# Side-chain replacements in a minibinder against a PsbP C-terminal domain-containing protein

The surface covered by the binder, on a PsbP C-terminal domain-containing protein from the FCB group of bacteria, combined aromatic residues on strands, a short helix and flanking loops containing methionine and proline. The binder was a helical protein of 66 residues. All structures and binding effects described here were computed, and none is an experimental measurement.

Target sequence: MRPGLRIALLLCSVIVLGCGEPEMGNLQGLGAITVRVPAAWKSEEPSSGMRKAQYLLAKQGEDKEDATLVVFYFGPSQGGSVKANLARWFGQFQQPDGRDSEAVAQVSSREVSGMPVTLVDVSGTYAPSAMGPMAPASSPRNGYRMLAAIVESPAGSYYFKLTGPEGTVDHWSDSFSHFVDSIKEKQTGG

Starting binder: QSRRRRRRFLRFFRRLRRRARNRSQRRIVDRAIRELESDEGGRVDPEDLFELLSQNPELLEAFLRQ

Co-folded model of the target and the binder:
Amino acid sequence: MRPGLRIALLLCSVIVLGCGEPEMGNLQGLGAITVRVPAAWKSEEPSSGMRKAQYLLAKQGEDKEDATLVVFYFGPSQGGSVKANLARWFGQFQQPDGRDSEAVAQVSSREVSGMPVTLVDVSGTYAPSAMGPMAPASSPRNGYRMLAAIVESPAGSYYFKLTGPEGTVDHWSDSFSHFVDSIKEKQTGG
Amino acid sequence: QSRRRRRRFLRFFRRLRRRARNRSQRRIVDRAIRELESDEGGRVDPEDLFELLSQNPELLEAFLRQ
């Protein structure tokens, strides 16, 4: 009895369960890592040199705004800033009932291609520029969702931040998962 | 408005540069200054600056206190 028959049965099950899975596009280099970008995402010119990549994910239903995914990379790091970055991201969300966003957020960990990945999922009123006295007052956005990932590569951490109206982010959530799962370490150092 | 915000950030980061205590802090602050001084500096999103500063808790605290 060959394992291939059971693997083939498993692959068929995966294919069936994958009905509606996103069409993955070209390989995208992000410095020390690569990723496959879902074909339906629109690549945009990053608005500043601080962004490694930027994507627009089209609005859905009656939502008035597109979702945006931004990729950050700031170079090699000497230690984890995961906890500090999570705290800052949670500070960008307000809960209608006044609870801390950390208390309602989903935070999980896994490995992708041998790299630790911290995943974050939080919804609420999004007010990203409300932090700090030098930041301009922002217009709060009700009914927003963030799906984020922190990927700890050997060359330093990469930060992936998908934000948008909850219904639109819900629509793109599977493609975000496939995007993150496609991440691989580049074999070259340069 | 974006030009006024950019100038405020540049003044802050230049002041912070004079007080940077190690190579890591200097590197982060120099990165922020470089981006703000570039031709695209008026398009720098404040959130990008917050994300960069999150790499150094002392710098982030200094920024939030201002």
């Amino acid at each position: 009895m060959r394992p291939g028959l059971r693997i083939a049965l498993l692959l068929c099950s995966v294919i069936v369960l994958g009905c509606g899975e996103p069409e993955m596009g070209n390989l995208q280099g992000l410095g020390a890592i690569t990723v496959r970008v879902p074909a339906a995402w629109k690549s945009e010119e990053p608005s500043s040199g601080m962004r490694k990549a930027q994507y627009l994910l089209a609005k859905q239903g009656e939502d008035k705004e597109d979702a945006t995914l931004v990729v950050f990379y700031f170079g090699p790091s000497q230690g984890g800033s995961v906890k500090a970055n999570l705290a800052r991201w949670f500070g960008q969300f307000q809960q209608p009932d006044g609870r801390d966003s950390e208390a309602v957020a989903q935070v999980s960990s896994r490995e992708v291609s041998g790299m630790p990945v911290t995943l974050v999922d939080v919804s609420g009123t999004y007010a990203p520029s409300a932090m700090g006295p030098m930041a301009p007052a922002s217009s709060p956005r009700n009914g927003y969702r963030m799906l984020a990932a922190i990927v700890e590569s050997p060359a330093g951490s990469y930060y992936f931040k998908l934000t948008g109206p909850e219904g639109t982010v819900d629509h793109w959530s599977d493609s975000f998962s496939h995007f993150v799962d496609s991440i691989k370490e580049k074999q070259t150092g340069g | 408005q974006s030009r006024r915000r950019r100038r405020r950030f540049l003044r802050f980061f230049r002041r912070l540069r004079r007080r940077a205590r190690n190579r890591s802090q200097r590197r982060i602050v120099d990165r922020a200054i470089r981006e703000l001084e570039s031709d695209e500096g008026g398009r720098v999103d404040p959130e990008d600056l917050f994300e960069l500063l999150s790499q150094n808790p002392e710098l982030l605290e200094a920024f939030l206190r201002q």

At the start, the binder's third helix lay across target M50, R51, F72, F74, R88, W89 and Y159. Its second helix reached the loop at target G49, while its first and fourth met the loop spanning target M131 to P136. Each step made its replacements in the running best, initially this starting design, and was compared with it.

1. Binding-wise, the R8→V, D48→I variant was predicted to be severely impaired. Binder D48 had formed a salt bridge with target R51 and rested against target M50 and F72, whereas binder R8 only grazed target M134. The variant could not be placed reliably on the target. Isoleucine cannot pair with arginine's charge, making D48→I the likelier cause, although it was not tested alone.

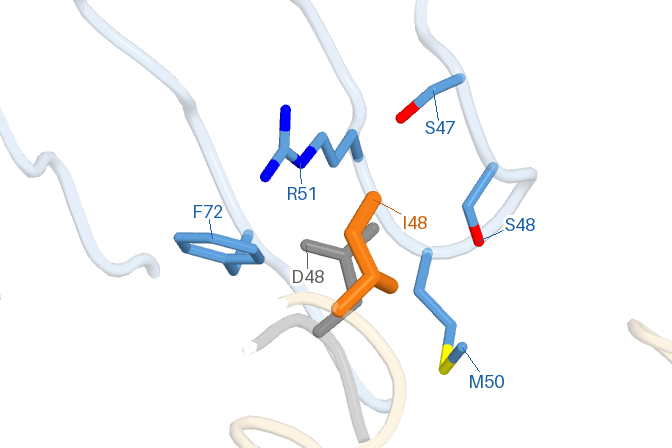
D48→I near target M50, R51 and F72, with the old side chain gray, the new one orange and the target's residues blue. Dashes in these pictures mark polar contacts in a single prediction; the text goes by what most predictions agree on, which may be fewer bonds.

2. The E47→Y, L52→F variant was set against the running best, and its modelled binding was inferior. Binder Y47 touched target P128 and P136 but gave up the glutamate's salt bridge with target R88 and hydrogen bond to Q92. Binder F52 added target M50 to the leucine's contact with F74. The added contacts evidently did not make up for the lost polar bonds or a poorer fit.

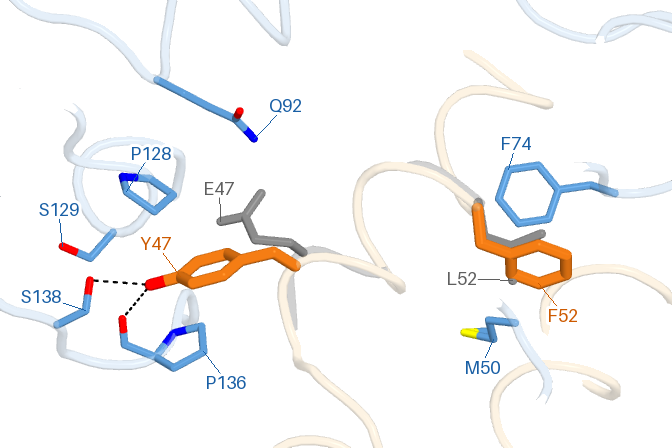
E47→Y and L52→F with target M50, F74, Q92, P128 and P136.

3. Per the model, E35→K with D48→S probably weakened recognition of the target greatly. No dependable pose emerged. Binder E35 had hydrogen-bonded to the backbone of target G49, and serine at binder position 48 lacked the charge to pair with target R51. Both replacements made the binder more positive near that arginine, which may have been unfavorable.

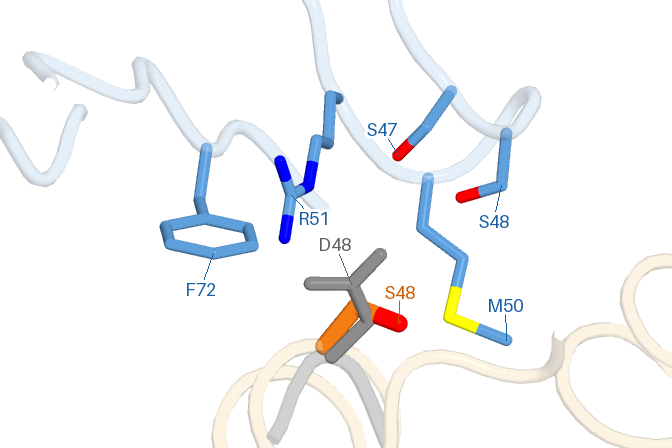
D48→S, laid onto the earlier design's pose, near target M50, R51 and F72.

4. For E47→L with Q55→H, predicted binding was essentially unchanged, and the running best stayed. Binder L47 traded the bonds to target R88 and Q92 for contact with P136, still touching P128. Binder H55 remained against target F74 and Y159 without the glutamine's hydrogen bond to Y159. These polar bonds appeared dispensable, though new contacts from binder R43 and V44 may have compensated.

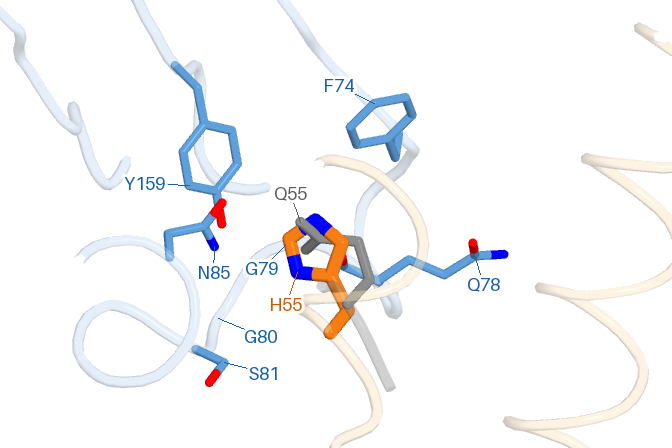
Q55→H beside target F74, N85 and Y159.

5. Compared with the running best, the D48→F, F63→I variant had far inferior computed binding. The model could not settle on a complex. Binder F63 had leaned on target M134, and a neutral ring now replaced the acid facing target R51. Hydrophobic, small polar and aromatic substitutes for D48 had all fared alike, suggesting a need for its charge, although each came with a second replacement.

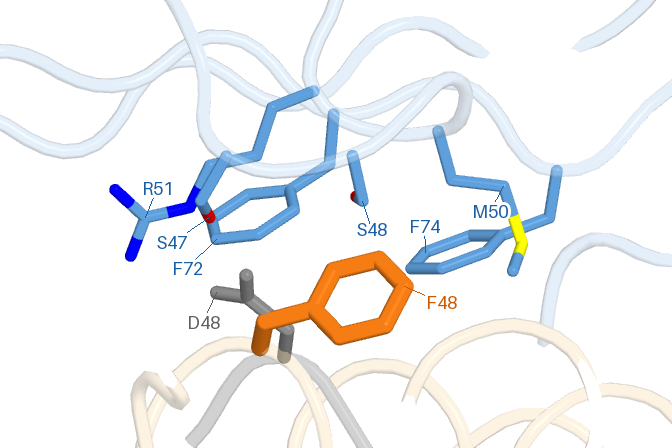
D48→F among target M50, R51, F72 and F74.

6. The model indicated that A32→N with L64→R probably impaired recognition severely. Again the binder's placement was uncertain. Binder A32 had no stable contact with the target, while binder L64 had rested on target M131. Arginine may have suited that nonpolar spot poorly, or asparagine, which favors helices less than alanine, may have unsettled the second helix.

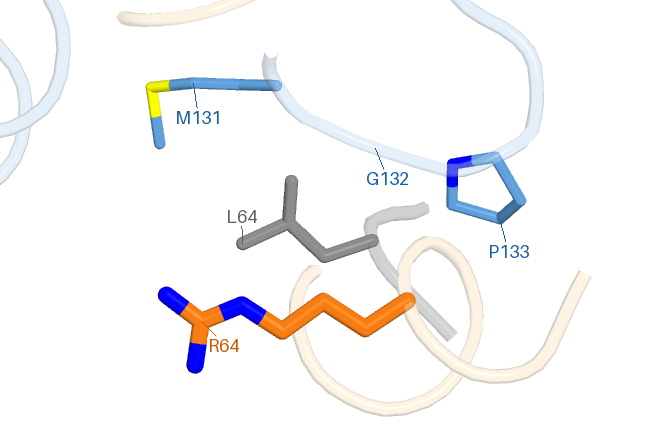
L64→R, laid onto the earlier design's pose, beside target M131, G132 and P133.

7. In predicted binding, the R31→F, P46→V variant was improved, and it became the running best. Binder R31 had hydrogen-bonded to the backbone of target G49; F31 instead lay against target M50 and F74, whose nonpolar side chains suit an aromatic ring. Binder V46 made fuller contact with target P136 than the proline had, and binder V44 gained target M50. Better hydrophobic coverage was a plausible explanation, with the credit undivided between the replacements.

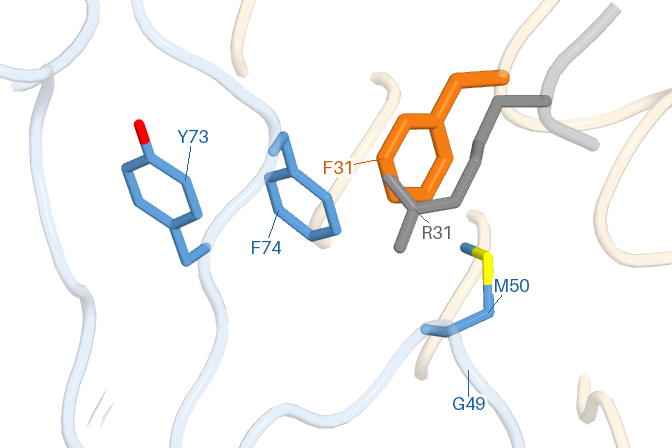
R31→F with target G49, M50, Y73 and F74.

8. The F9→L, E35→F variant was weighed against the new running best, and its predicted binding was inferior. Binder L9 did not hold the phenylalanine's contact with target M134, and binder F12 lost it too. Binder F35 touched target G49 and M50, as the glutamate had, so its bulk brought no new partner. Binder V44 and V46 also lost contacts, hinting at a shifted fit.

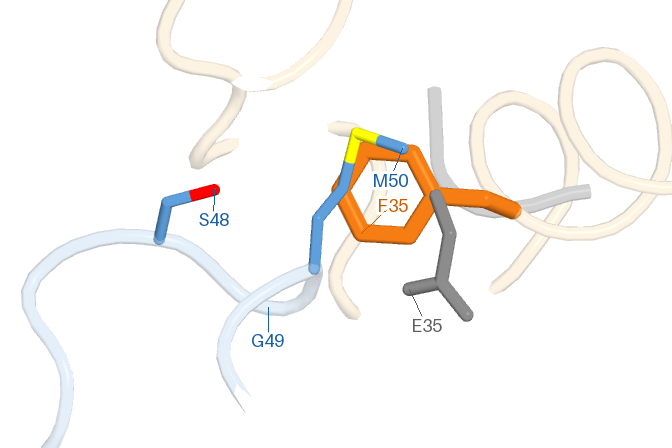
E35→F beside target S48, G49 and M50.

9. According to the model, F31→A with S54→L probably reduced recognition sharply. Binder A31 was too short to maintain the contacts with target M50 and F74. Binder L54 touched target A84, N85 and R88 but could not offer the serine's hydrogen bond to R88. Uncovering the hydrophobic patch and crowding the target's helix could each have contributed.

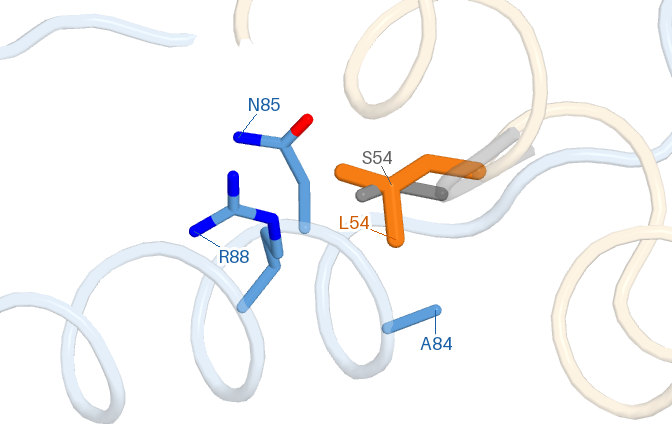
S54→L against target A84, N85 and R88.

10. Binding of the F12→K, E51→L variant was computed to be about the same, so neither replacement was kept. Binder K12 lost the contact with target M134. Binder L51 gave up salt bridges with target R88 and K161 and a hydrogen bond to W89, yet stayed against F72, F74 and W89. Filling this aromatic site may have mattered as much as charge, and binder E47 paired with target R88 instead.

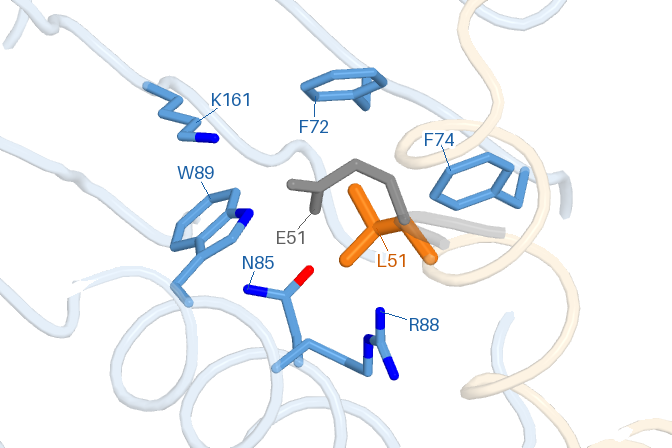
E51→L among target F72, F74, R88, W89 and K161.

11. Set beside the running best, the E51→D, L52→M variant showed inferior modelled binding. Binder D51 preserved the salt bridges with target R88 and K161 and the hydrogen bond to W89, but of its nonpolar contacts with the aromatic rings only F74 remained. Binder M52 touched target M50 and F74, like the leucine. Together with step 10, this suggested that position 51 needed reach more than charge, although the methionine may have shared the cost.

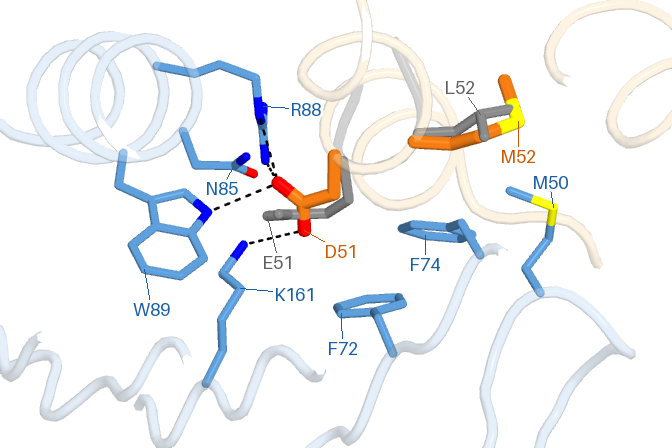
E51→D and L52→M with target M50, F72, F74, R88, W89 and K161.

12. By the model's estimate, F50→I with L52→I probably impaired recognition. Binder I50 still touched target R88 but lost the backbone hydrogen bond to it and the contact with target S129. Binder I52 kept target F74 and lost M50, while binder D48 lost target F72. Isoleucine branches close to the backbone and may have fitted this helix less well.

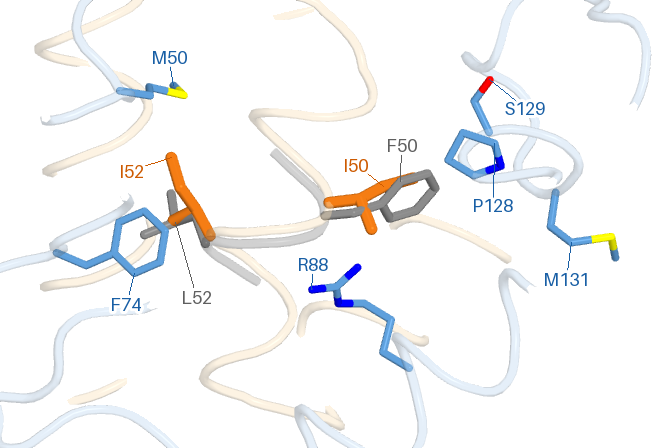
F50→I and L52→I with target M50, F74, R88 and S129.

13. As for binding, the E47→H, F50→E variant was predicted to be practically unchanged, and it was not adopted. Binder E47, which in the running best touched only target P128, became a histidine that also reached S129. Binder E50 stayed against target R88 and formed a salt bridge with it, perhaps offsetting the loss of the ring and backbone hydrogen bond.

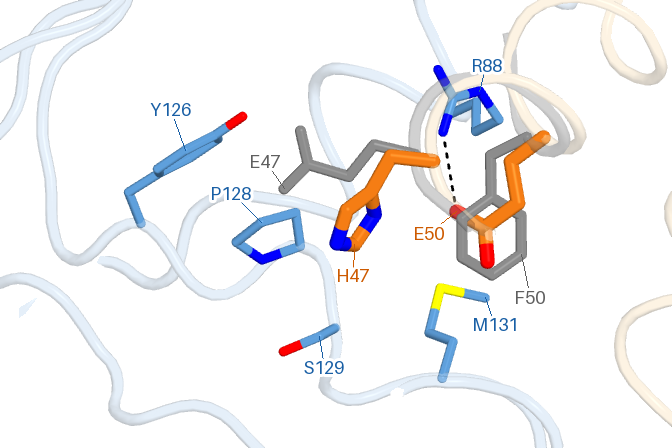
E47→H and F50→E near target R88, P128 and S129.

14. The E35→A, E47→D variant was compared with the running best, and its computed binding was superior, so both replacements were carried forward. Binder A35 retained the contacts with target G49 and M50, suggesting that a small, helix-favoring residue was enough there. Binder D47 stayed on target P128 and added a hydrogen bond to S129. Binder L49 gained target M50, while binder F12, R43 and V46 lost contacts, leaving the source of the gain uncertain.

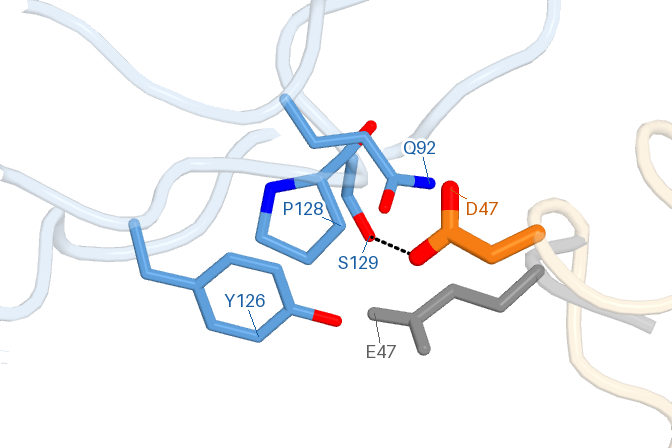
E47→D near target Q92, Y126, P128 and S129.

15. Per the model, F31→Y with S54→H probably damaged recognition badly. Binder Y31 kept target M50 and F74 and added hydrogen bonds to the backbone of G49 and Y73, so its contacts did not explain the drop. Binder H54 touched target A84 and R88 but lost the serine's hydrogen bond to R88. As in step 9, enlarging S54 accompanied a large loss, though both steps also changed F31.

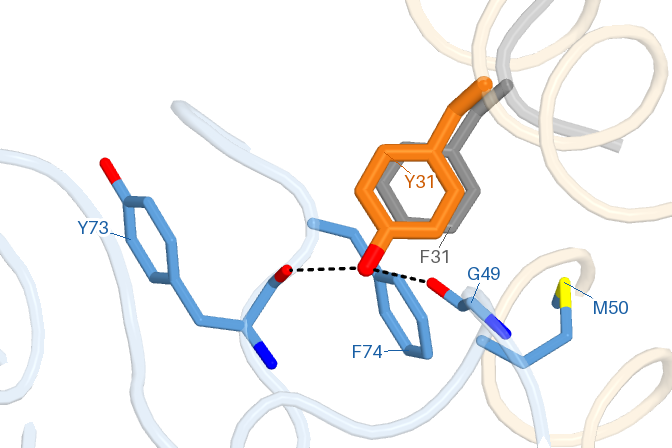
F31→Y with target G49, M50, Y73 and F74.

16. Binding-wise, the F9→L, S24→E variant was predicted to be improved, and it became the running best. Binder L9 held target M134 this time, and binder F12 regained it. Binder E24 lay against target Q78, which the serine had only brushed, and binder R27 gained a hydrogen bond to the backbone of target F74. Binder D47 lost its bond to target S129. Since F9→L also appeared in the inferior variant of step 8, its effect may have depended on context, or E24 may have supplied the gain.

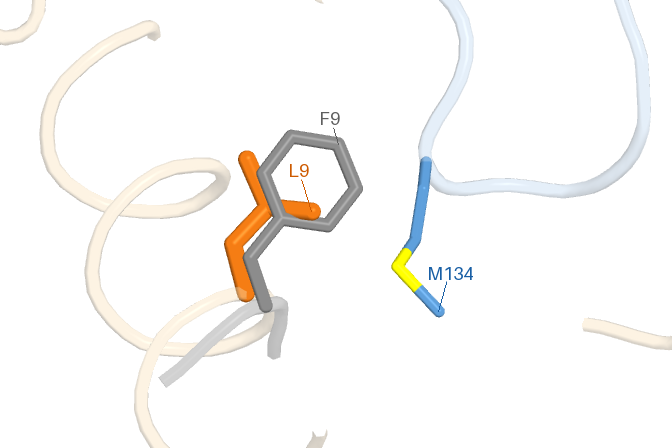
F9→L beside target M134.

The best design overall came from step 16 and carried F9→L, S24→E, R31→F, E35→A, P46→V and E47→D. Its predicted binding was far better than that of the start, and its interface was modelled with confidence.

Final binder: QSRRRRRRLLRFFRRLRRRARNREQRRIVDFAIRALESDEGGRVDVDDLFELLSQNPELLEAFLRQ

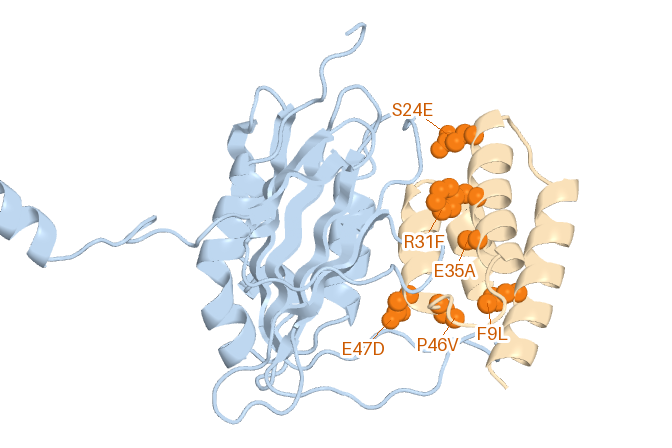
The whole final complex, with the target pale blue, the binder pale orange and the side chains that differ from the start as orange spheres.

Because replacements came in pairs, the preferences of single positions remained inferences. The predictions favored a hydrophobic cover over target M50 and F74, supplied by binder F31 and L52, next to an aspartate at binder position 48 paired with target R51. Binder position 51 appeared to need enough reach for target F72, F74 and W89, which glutamate and leucine both had. Around this center, the predictions favored small residues at binder positions 35 and 54, valine at 46 by target P136, aspartate at 47 by target P128 and glutamate at 24 by target Q78. Nonpolar binder residues at 9, 12 and 64 covered target M134 and M131, while positions 47, 50 and 55 tolerated some variation.

The predictions argued against removing the acid at binder position 48, enlarging S54, shortening E51, replacing L52, putting alanine or tyrosine at 31, putting lysine or phenylalanine at 35, and combining A32→N with L64→R. Extra hydrogen bonds or salt bridges alone were no assurance of better predicted binding.